A binder for this site on the DUF4286 domain-containing protein from Porphyromonas has to cover hydrophobic helix side chains while accommodating the glutamates around them and the polar backbone of a neighbouring strand. Here the binder is a 120-residue nanobody, numbered sequentially along its chain. All structures and binding outcomes below are computational estimates, and none has been measured.

Target sequence: MKGYLYNVTISGDRSCSDDLLYYVEHRLFPAWSEREGWSAAKLLRIPTPVEDGVSVALQFELASPALLEGFELIEDPLVTRVLELYGERVGFFPTLMEIIGR

Starting nanobody: QLQLVESGGGLVQAGGSLRLSCTASGRTITMGWFRQGPGKEREFVAQIFVVVGVTYYADSVKGRFTISRDNAKNTLYLQMNSLKSEDTAVYYCAAAPFRGGEYRARFDSWGKGTRVTVSS

Predicted complex (target, then binder):
């Protein structure tokens, strides 16, 4: 059975790193982890130099790309709230990948 | 490239009103208005975040200007009331477009501007 990994990398500059991490951990990640069909949730920090800010990855396994129907990152109120609060200091980078090896 | 087309600028007497419009050719994360007066740097006027509808205003225009958006027409508005001579400027529409798999609220797209002149 083929599976998919939906990855959203979130980056923030040094000025908002702590606030961004708190928000992702306590608001965004729990909310997305409850979506039907979004499984094996992982919240990962990407090791980067402190002066470069913070990067985190939210990862979910999906049985099919169809499980993203009705989900648009730009329309998610939790995402748009972060973009509103931190402006250009934060960015979201979604990537859908097919799992071709384990 | 996102296209932004402004309209509605002109000459108006102090105390008067004017409504600016800006039509965007594609989806945006946020849109806003900036202005540049004679001999001055470009300054922020107002901003709206498309999905959540939250608005922000520069202190100098708060209570007099209203930013709004018609989602069906993909058109941004700026209603300017109680205009003062210091509001004289070229007004620019700006947007943070969605592109390239990146979602960031950076004003990367700009209109050509529309001139507003407020006479005494």
């Amino acid at each position: 059975m083929k599976g998919y990994l939906y990855n959203v990398t979130i980056s923030g500059d040094r000025s908002c790193s702590d606030d961004l991490l708190y928000y992702v951990e306590h608001r965004l990640f729990p909310a997305w982890s409850e979506r039907e069909g979004w499984s094996a949730a992982k919240l990962l920090r990407i090791p980067t130099p402190v002066e470069d800010g913070v990067s985190v990855a939210l990862q979910f396994e999906l049985a099919s790309p169809a499980l993203l129907e009705g989900f648009e990152l730009i329309e998610d109120p939790l995402v748009t709230r972060v973009l509103e609060l931190y402006g250009e200091r934060v960015g979201f980078f979604p990537t859908l990948m097919e799992i071709i090896g384990r | 490239q996102l296209q932004l087309v402004e309209s509605g600028g002109g000459l108006v007497q102090a105390g008067g009103s004017l409504r600016l419009s800006c039509t965007a050719s594609g989806r945006t994360i946020t849109m806003g208005w900036f202005r540049q007066g004679p001999g001055k740097e470009r300054e922020f006027v107002a901003q709206i975040f498309v999905v959540v509808g939250v608005t922000y205003y520069a202190d100098s225009v708060k209570g007099r200007f209203t930013i709004s958006r018609d989602n069906a027409k993909n058109t941004l508005y700026l209603q300017m009331n109680s205009l003062k001579s210091e509001d004289t400027a070229v007004y620019y529409c700006a947007a943070a477009p969605f592109r390239g798999g990146e979602y960031r609220a950076r004003f990367d797209s700009w209109g050509k501007g529309t001139r507003v002149t407020v006479s005494s």

In the starting model, the nanobody's first binding loop pairs R27 with target E72 and E75 and rests I29 against target I74. In and beside its second loop, F49, V51, V54 and Y56 face the target's helical surface from E75 to E84. Its third loop sets F98 against target I74 and runs residues 102 to 106 along the target's loop and strand from G87 to P94. Each trial mutates the best design so far, called the reference, which is initially this starting nanobody.

Trial 1. Carrying R106→E, the binder is predicted to bind far worse than the reference. Binder R106 lies against target E88 and forms a salt bridge with it, whereas the glutamate variant cannot be placed reliably on the target. The mutation likely turns an attraction into a repulsion between carboxylates.

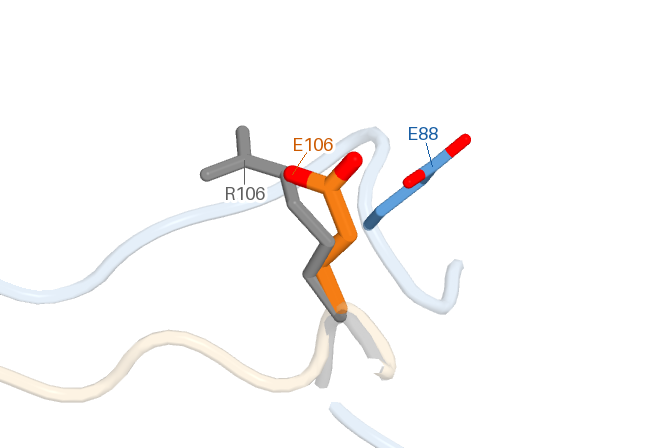
R106→E overlaid on the reference pose, with the old side chain in gray, the new one in orange and target E88 in blue. Dashes in these pictures mark polar contacts in a single prediction; only those that persist from model to model count as bonds in the text.

Trial 2. In the R104→W variant, predicted recognition of the target is far poorer. The binder's arginine hydrogen-bonds to the backbone of target E88 and lies along E88, V90 and G91. Tryptophan yields no dependable model of the complex. Its rigid rings probably cannot follow the path of a slender chain with a charged, hydrogen-bonding tip.

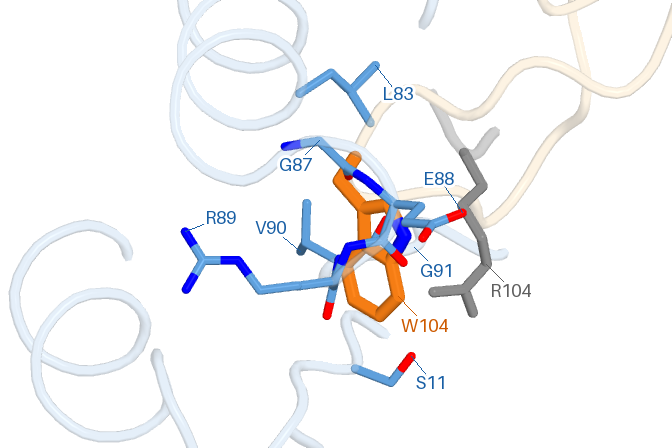
R104→W overlaid on the reference pose, with target S11, L83 and G87 through G91.

Trial 3. In terms of predicted binding, E102→M makes the binder far inferior to the reference. Binder E102 rests against target F93, and with methionine the binding geometry becomes uncertain. Methionine would ordinarily suit an aromatic neighbour, so this contact does not explain the loss.

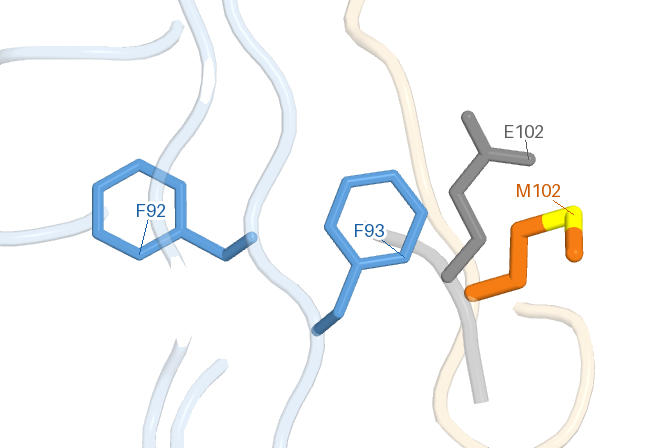
E102→M overlaid on the reference pose, beside target F92 and F93.

Trial 4. Grafting A105→Y onto the reference is expected to loosen its grip on the target greatly. Binder A105 sits against target G87, where the absence of a side chain allows a close approach. The tyrosine variant has no convincing placement, which suggests that a space suited to a methyl group cannot take a ring.

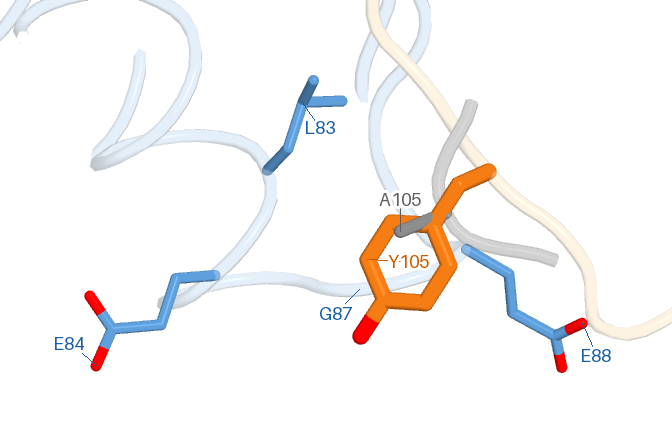
A105→Y overlaid on the reference pose, with target L83, E84, G87 and E88.

Trial 5. Carrying Y103→L, the binder is predicted to bind better than the reference. Tyrosine contacts target L73, I74 and P94, while its backbone hydrogen-bonds to that of F92. Leucine keeps this bond and the L73 and I74 contacts, but trades P94 for L83. Binder A105 also gains a backbone-to-backbone hydrogen bond with target E88. The smaller, branched side chain may fit better among the aliphatic helix residues and let the loop settle. Y103→L is carried forward.

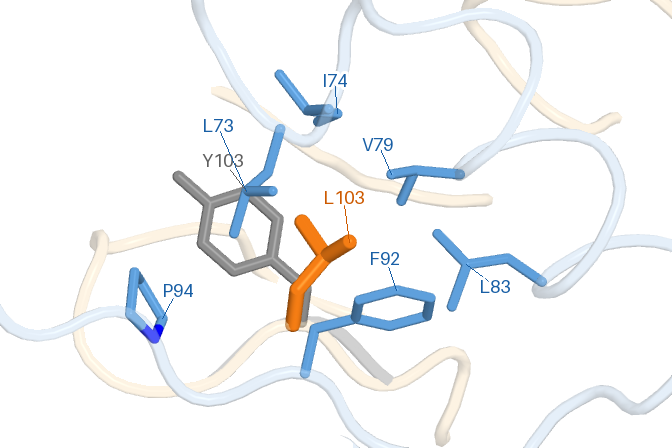
Y103→L among target L73, I74, V79, L83, F92 and P94.

Trial 6. In the V54→L variant, modelled recognition is poorer than in the new reference. Both valine and leucine lean on target E84, so the extra carbon finds no new partner. A larger hydrophobic group may be less welcome beside a carboxylate, although the contacts alone do not settle the cause. V54 stays.

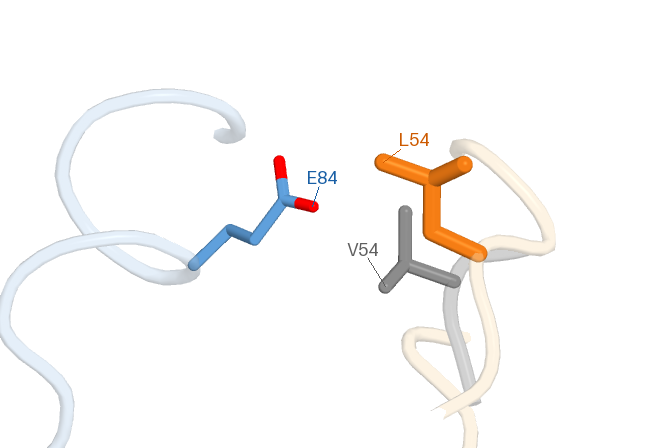
V54→L next to target E84.

Trial 7. For binding the target, L103→D is predicted to make the binder far inferior to the reference. Leucine nestles against target L73, I74 and L83, while aspartate gives no trustworthy complex. Its backbone could in principle still bond to target F92, but burying a carboxylate among hydrocarbon side chains probably costs too much lost hydration.

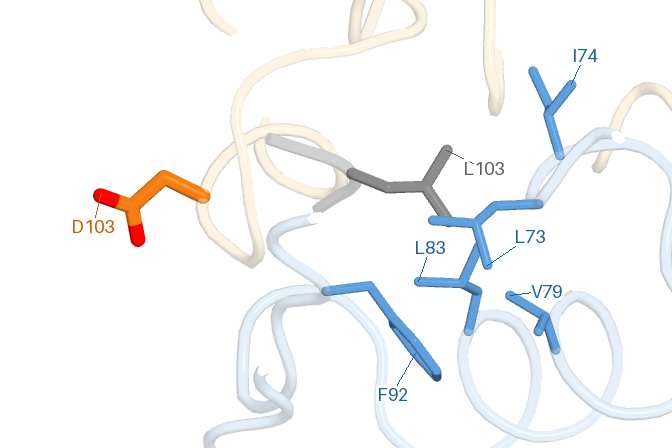
L103→D overlaid on the reference pose, with target L73, I74, V79, L83 and F92.

Trial 8. Introducing A105→K into the reference sharply loosens its predicted grip. Alanine now both touches target G87 and shares a backbone hydrogen bond with E88. Lysine might seem a match for that acidic neighbour, yet the variant finds no well-defined binding mode. Together with the tyrosine result, this points to a size limit that a complementary charge cannot overcome.

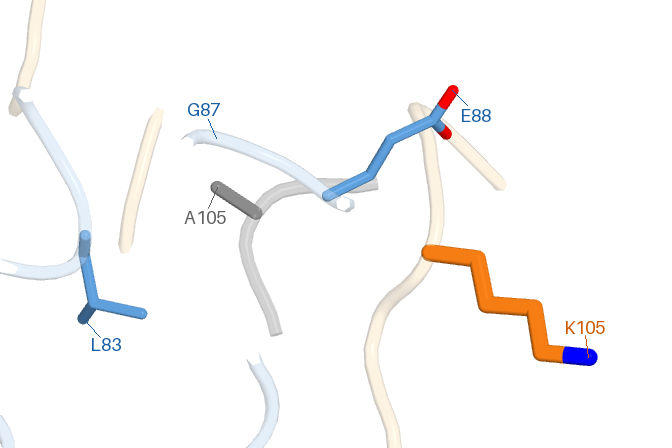
A105→K overlaid on the reference pose, with target L83, G87 and E88.

Trial 9. With F49→L, the binder is computed to bind far worse than the reference. The ring of binder F49 covers target L83 and E84, and the leucine variant's position on the target is uncertain. Since leucine is also hydrophobic, the reach and flat face of phenylalanine appear to matter on this stretch of helix.

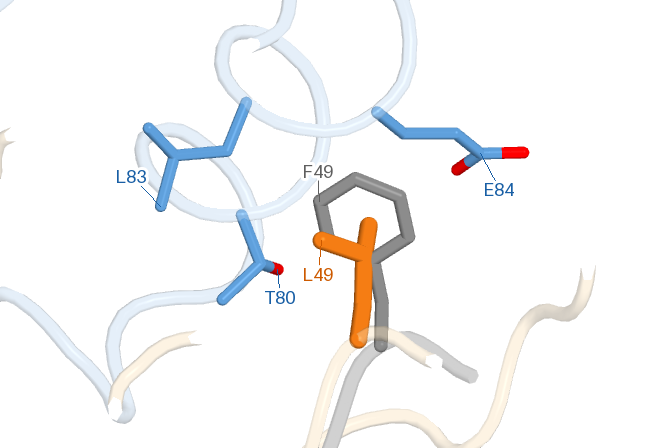
F49→L with target T80, L83 and E84.

Trial 10. In the R27→N variant, recognition of the target is expected to be far poorer. Binder R27 forms salt bridges with target E72 and E75, and no reliable arrangement emerges with asparagine. The amide can donate hydrogen bonds, but it is short and neutral, so it presumably lacks the reach and charge to engage these glutamates.

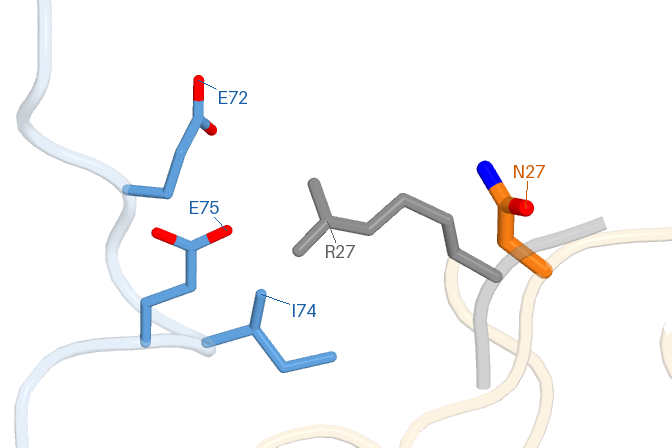
R27→N with target E72, I74 and E75.

Trial 11. In terms of modelled binding, E102→F makes the binder inferior to the reference. Phenylalanine keeps the glutamate's contact with target F93 and adds P94, but binder R104 stops lying against target E88. The new packing may come at the expense of the neighbouring loop's fit. Both hydrophobic replacements at 102 fare worse than their references, though why glutamate is preferred remains unclear.

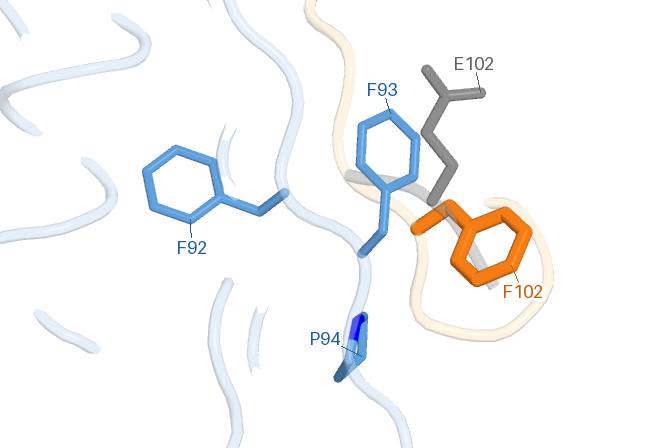
E102→F beside target F92, F93 and P94.

Trial 12. Grafting R106→G onto the reference greatly weakens its computed hold on the target. In this reference, the arginine rests on target E88 without a modelled salt bridge, and the glycine variant cannot be positioned with confidence. Glycine brings no repelling charge, so the results at 106 suggest that arginine itself contributes, through packing and general electrostatic attraction. Added loop flexibility may also hurt.

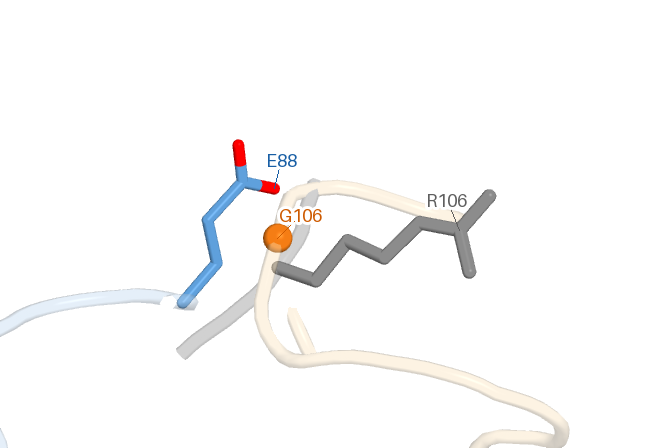
R106→G overlaid on the reference pose, beside target E88.

Trial 13. Carrying R104→E, the binder is expected to bind far worse than the reference. Here R104 hydrogen-bonds to target S11 and the E88 backbone while lying along E88, V90 and G91. Glutamate leaves the complex unresolved. Its side chain cannot donate to a backbone carbonyl and brings negative charge toward E88. Like tryptophan, it probably suffers from lacking arginine's long, positively charged donor.

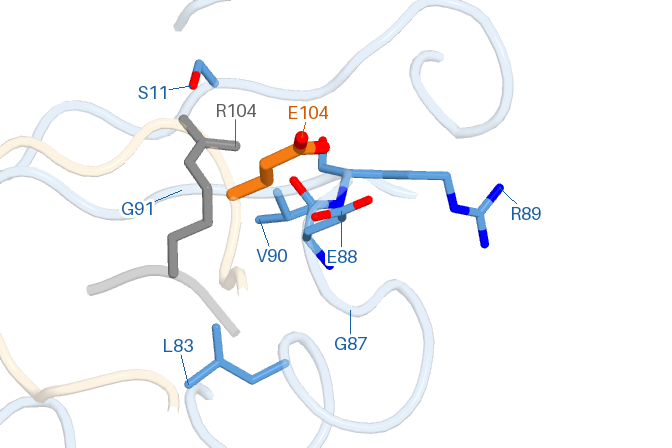
R104→E overlaid on the reference pose, with target S11, L83 and G87 through G91.

Trial 14. In the F49→P variant, computed recognition is far poorer. The mutation removes the ring that covers target L83 and E84, and no credible docked arrangement remains. Proline offers even less reach than leucine, and its constrained backbone may also distort the start of the binder's second loop.

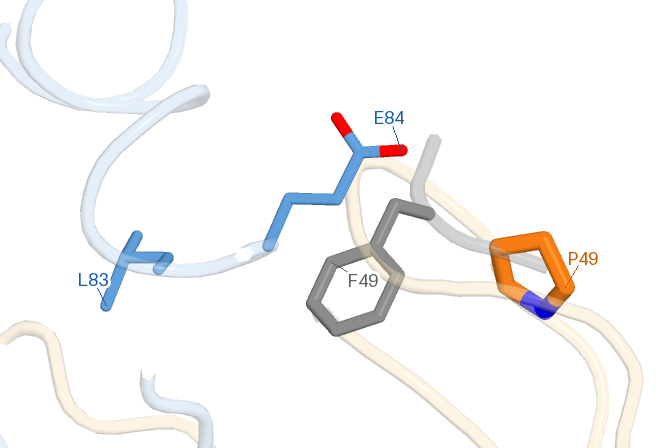
F49→P with target L83 and E84.

Trial 15. As far as predicted binding goes, L103→W makes the binder far inferior to the reference. Leucine fits against target L73, I74 and L83 with its backbone paired to F92, whereas the tryptophan variant has no secure placement. With leucine also ranking above tyrosine, the likely reading is that this hydrophobic patch has limited room for bulky rings.

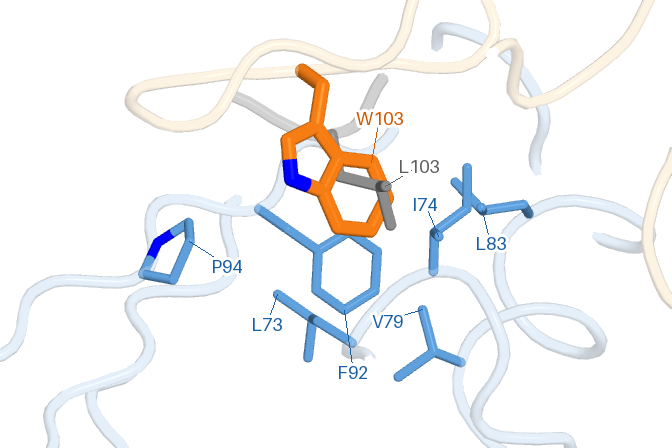
L103→W among target L73, I74, V79, L83, F92 and P94.

Trial 16. Adding V52→T to the reference improves its predicted grip on the target. Binder V52 only grazes target T80. Threonine sits against both T80 and E84 and hydrogen-bonds to E84. Exchanging a methyl for a hydroxyl preserves the branched shape while giving the glutamate a polar partner, which plausibly accounts for the gain. The reference now carries Y103→L/V52→T.

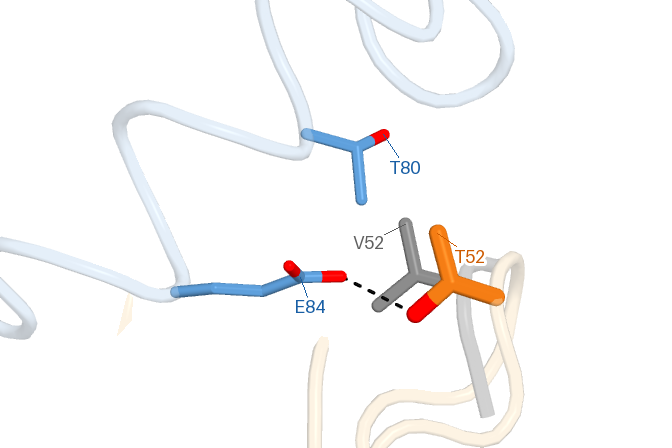
V52→T with target T80 and E84.

Trial 17. Carrying F49→R, the binder is predicted to bind far worse than the updated reference. Arginine hydrogen-bonds to the backbone of target L83, in place of the ring's packing on L83 and E84. Elsewhere, binder L103 loses touch with target L83, and binder R104 loses its bond to S11 and its packing against E88. The new polar contact apparently cannot replace the aromatic face, consistent with the leucine and proline results. F49 stays.

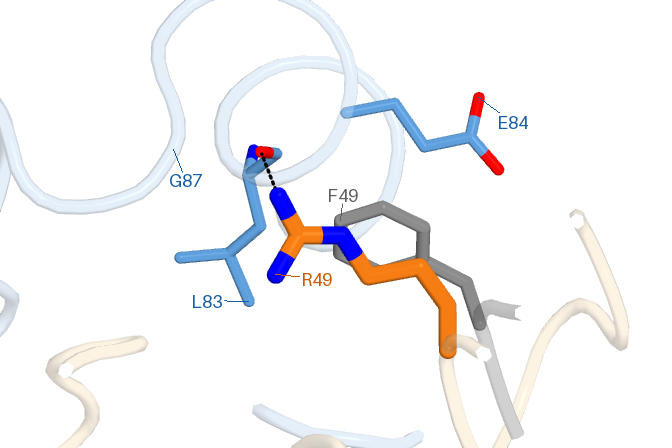
F49→R with target L83, E84 and G87.

Trial 18. In the G100→P variant, predicted recognition of the target is better. Glycine and proline alike only brush target P94, while binder L103 loses its contact with target L83 and binder R104 its hydrogen bond to target S11. The contacts therefore do not explain the gain. One possibility is that proline stiffens the third loop in a shape suited to binding. G100→P is carried forward.

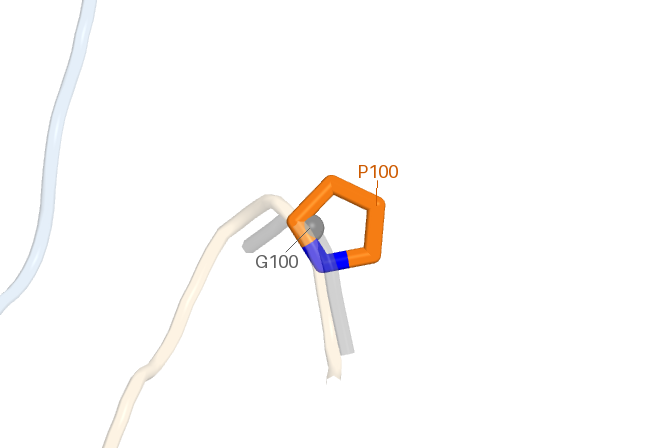
G100→P in the binder, with no target residue close enough to be drawn.

The highest-ranked design of the series is V52→T/G100→P/Y103→L. It is predicted to bind far better than the starting nanobody, and its interface is modelled with confidence.

Final nanobody: QLQLVESGGGLVQAGGSLRLSCTASGRTITMGWFRQGPGKEREFVAQIFVVTGVTYYADSVKGRFTISRDNAKNTLYLQMNSLKSEDTAVYYCAAAPFRPGELRARFDSWGKGTRVTVSS

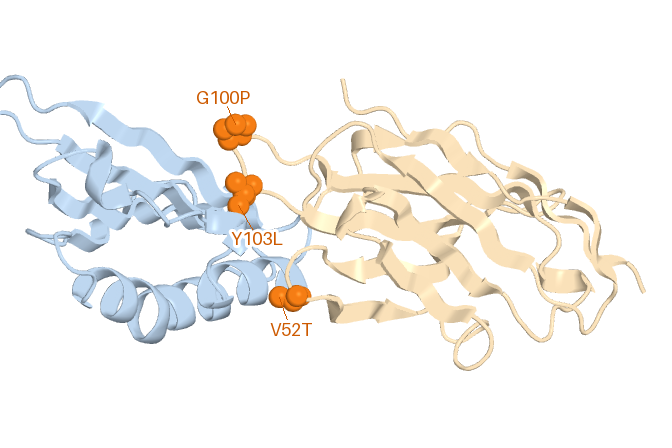
The whole final complex, with the target in pale blue, the binder in pale orange and the side chains of binder T52, P100 and L103 as orange spheres.

The predictions favor a binder with a closely fitted hydrophobic centre. Binder position 49 is best served by a phenylalanine ring over target L83 and E84, and position 103 by a leucine against target L73 and I74, with binder I29, V51 and F98 also surrounding I74. Backbone hydrogen bonds from binder 103 to target F92 and from binder 105 to target E88 align the third loop, with a small alanine at 105 opposite target G87.

Around that centre, the models favor partners for the target's glutamates: arginine at binder 27 for E72 and E75, arginines at 104 and 106 for the backbone and side chain of E88, and a compact hydroxyl-bearing threonine at 52 for E84. They also prefer valine at 54, proline at 100 and glutamate at 102, for reasons the contacts leave open. The changes to avoid, by these predictions, are removing or reversing those positive charges, replacing the ring at 49, enlarging 54 or 105, making 102 hydrophobic, and putting a carboxylate or a bulky ring at 103.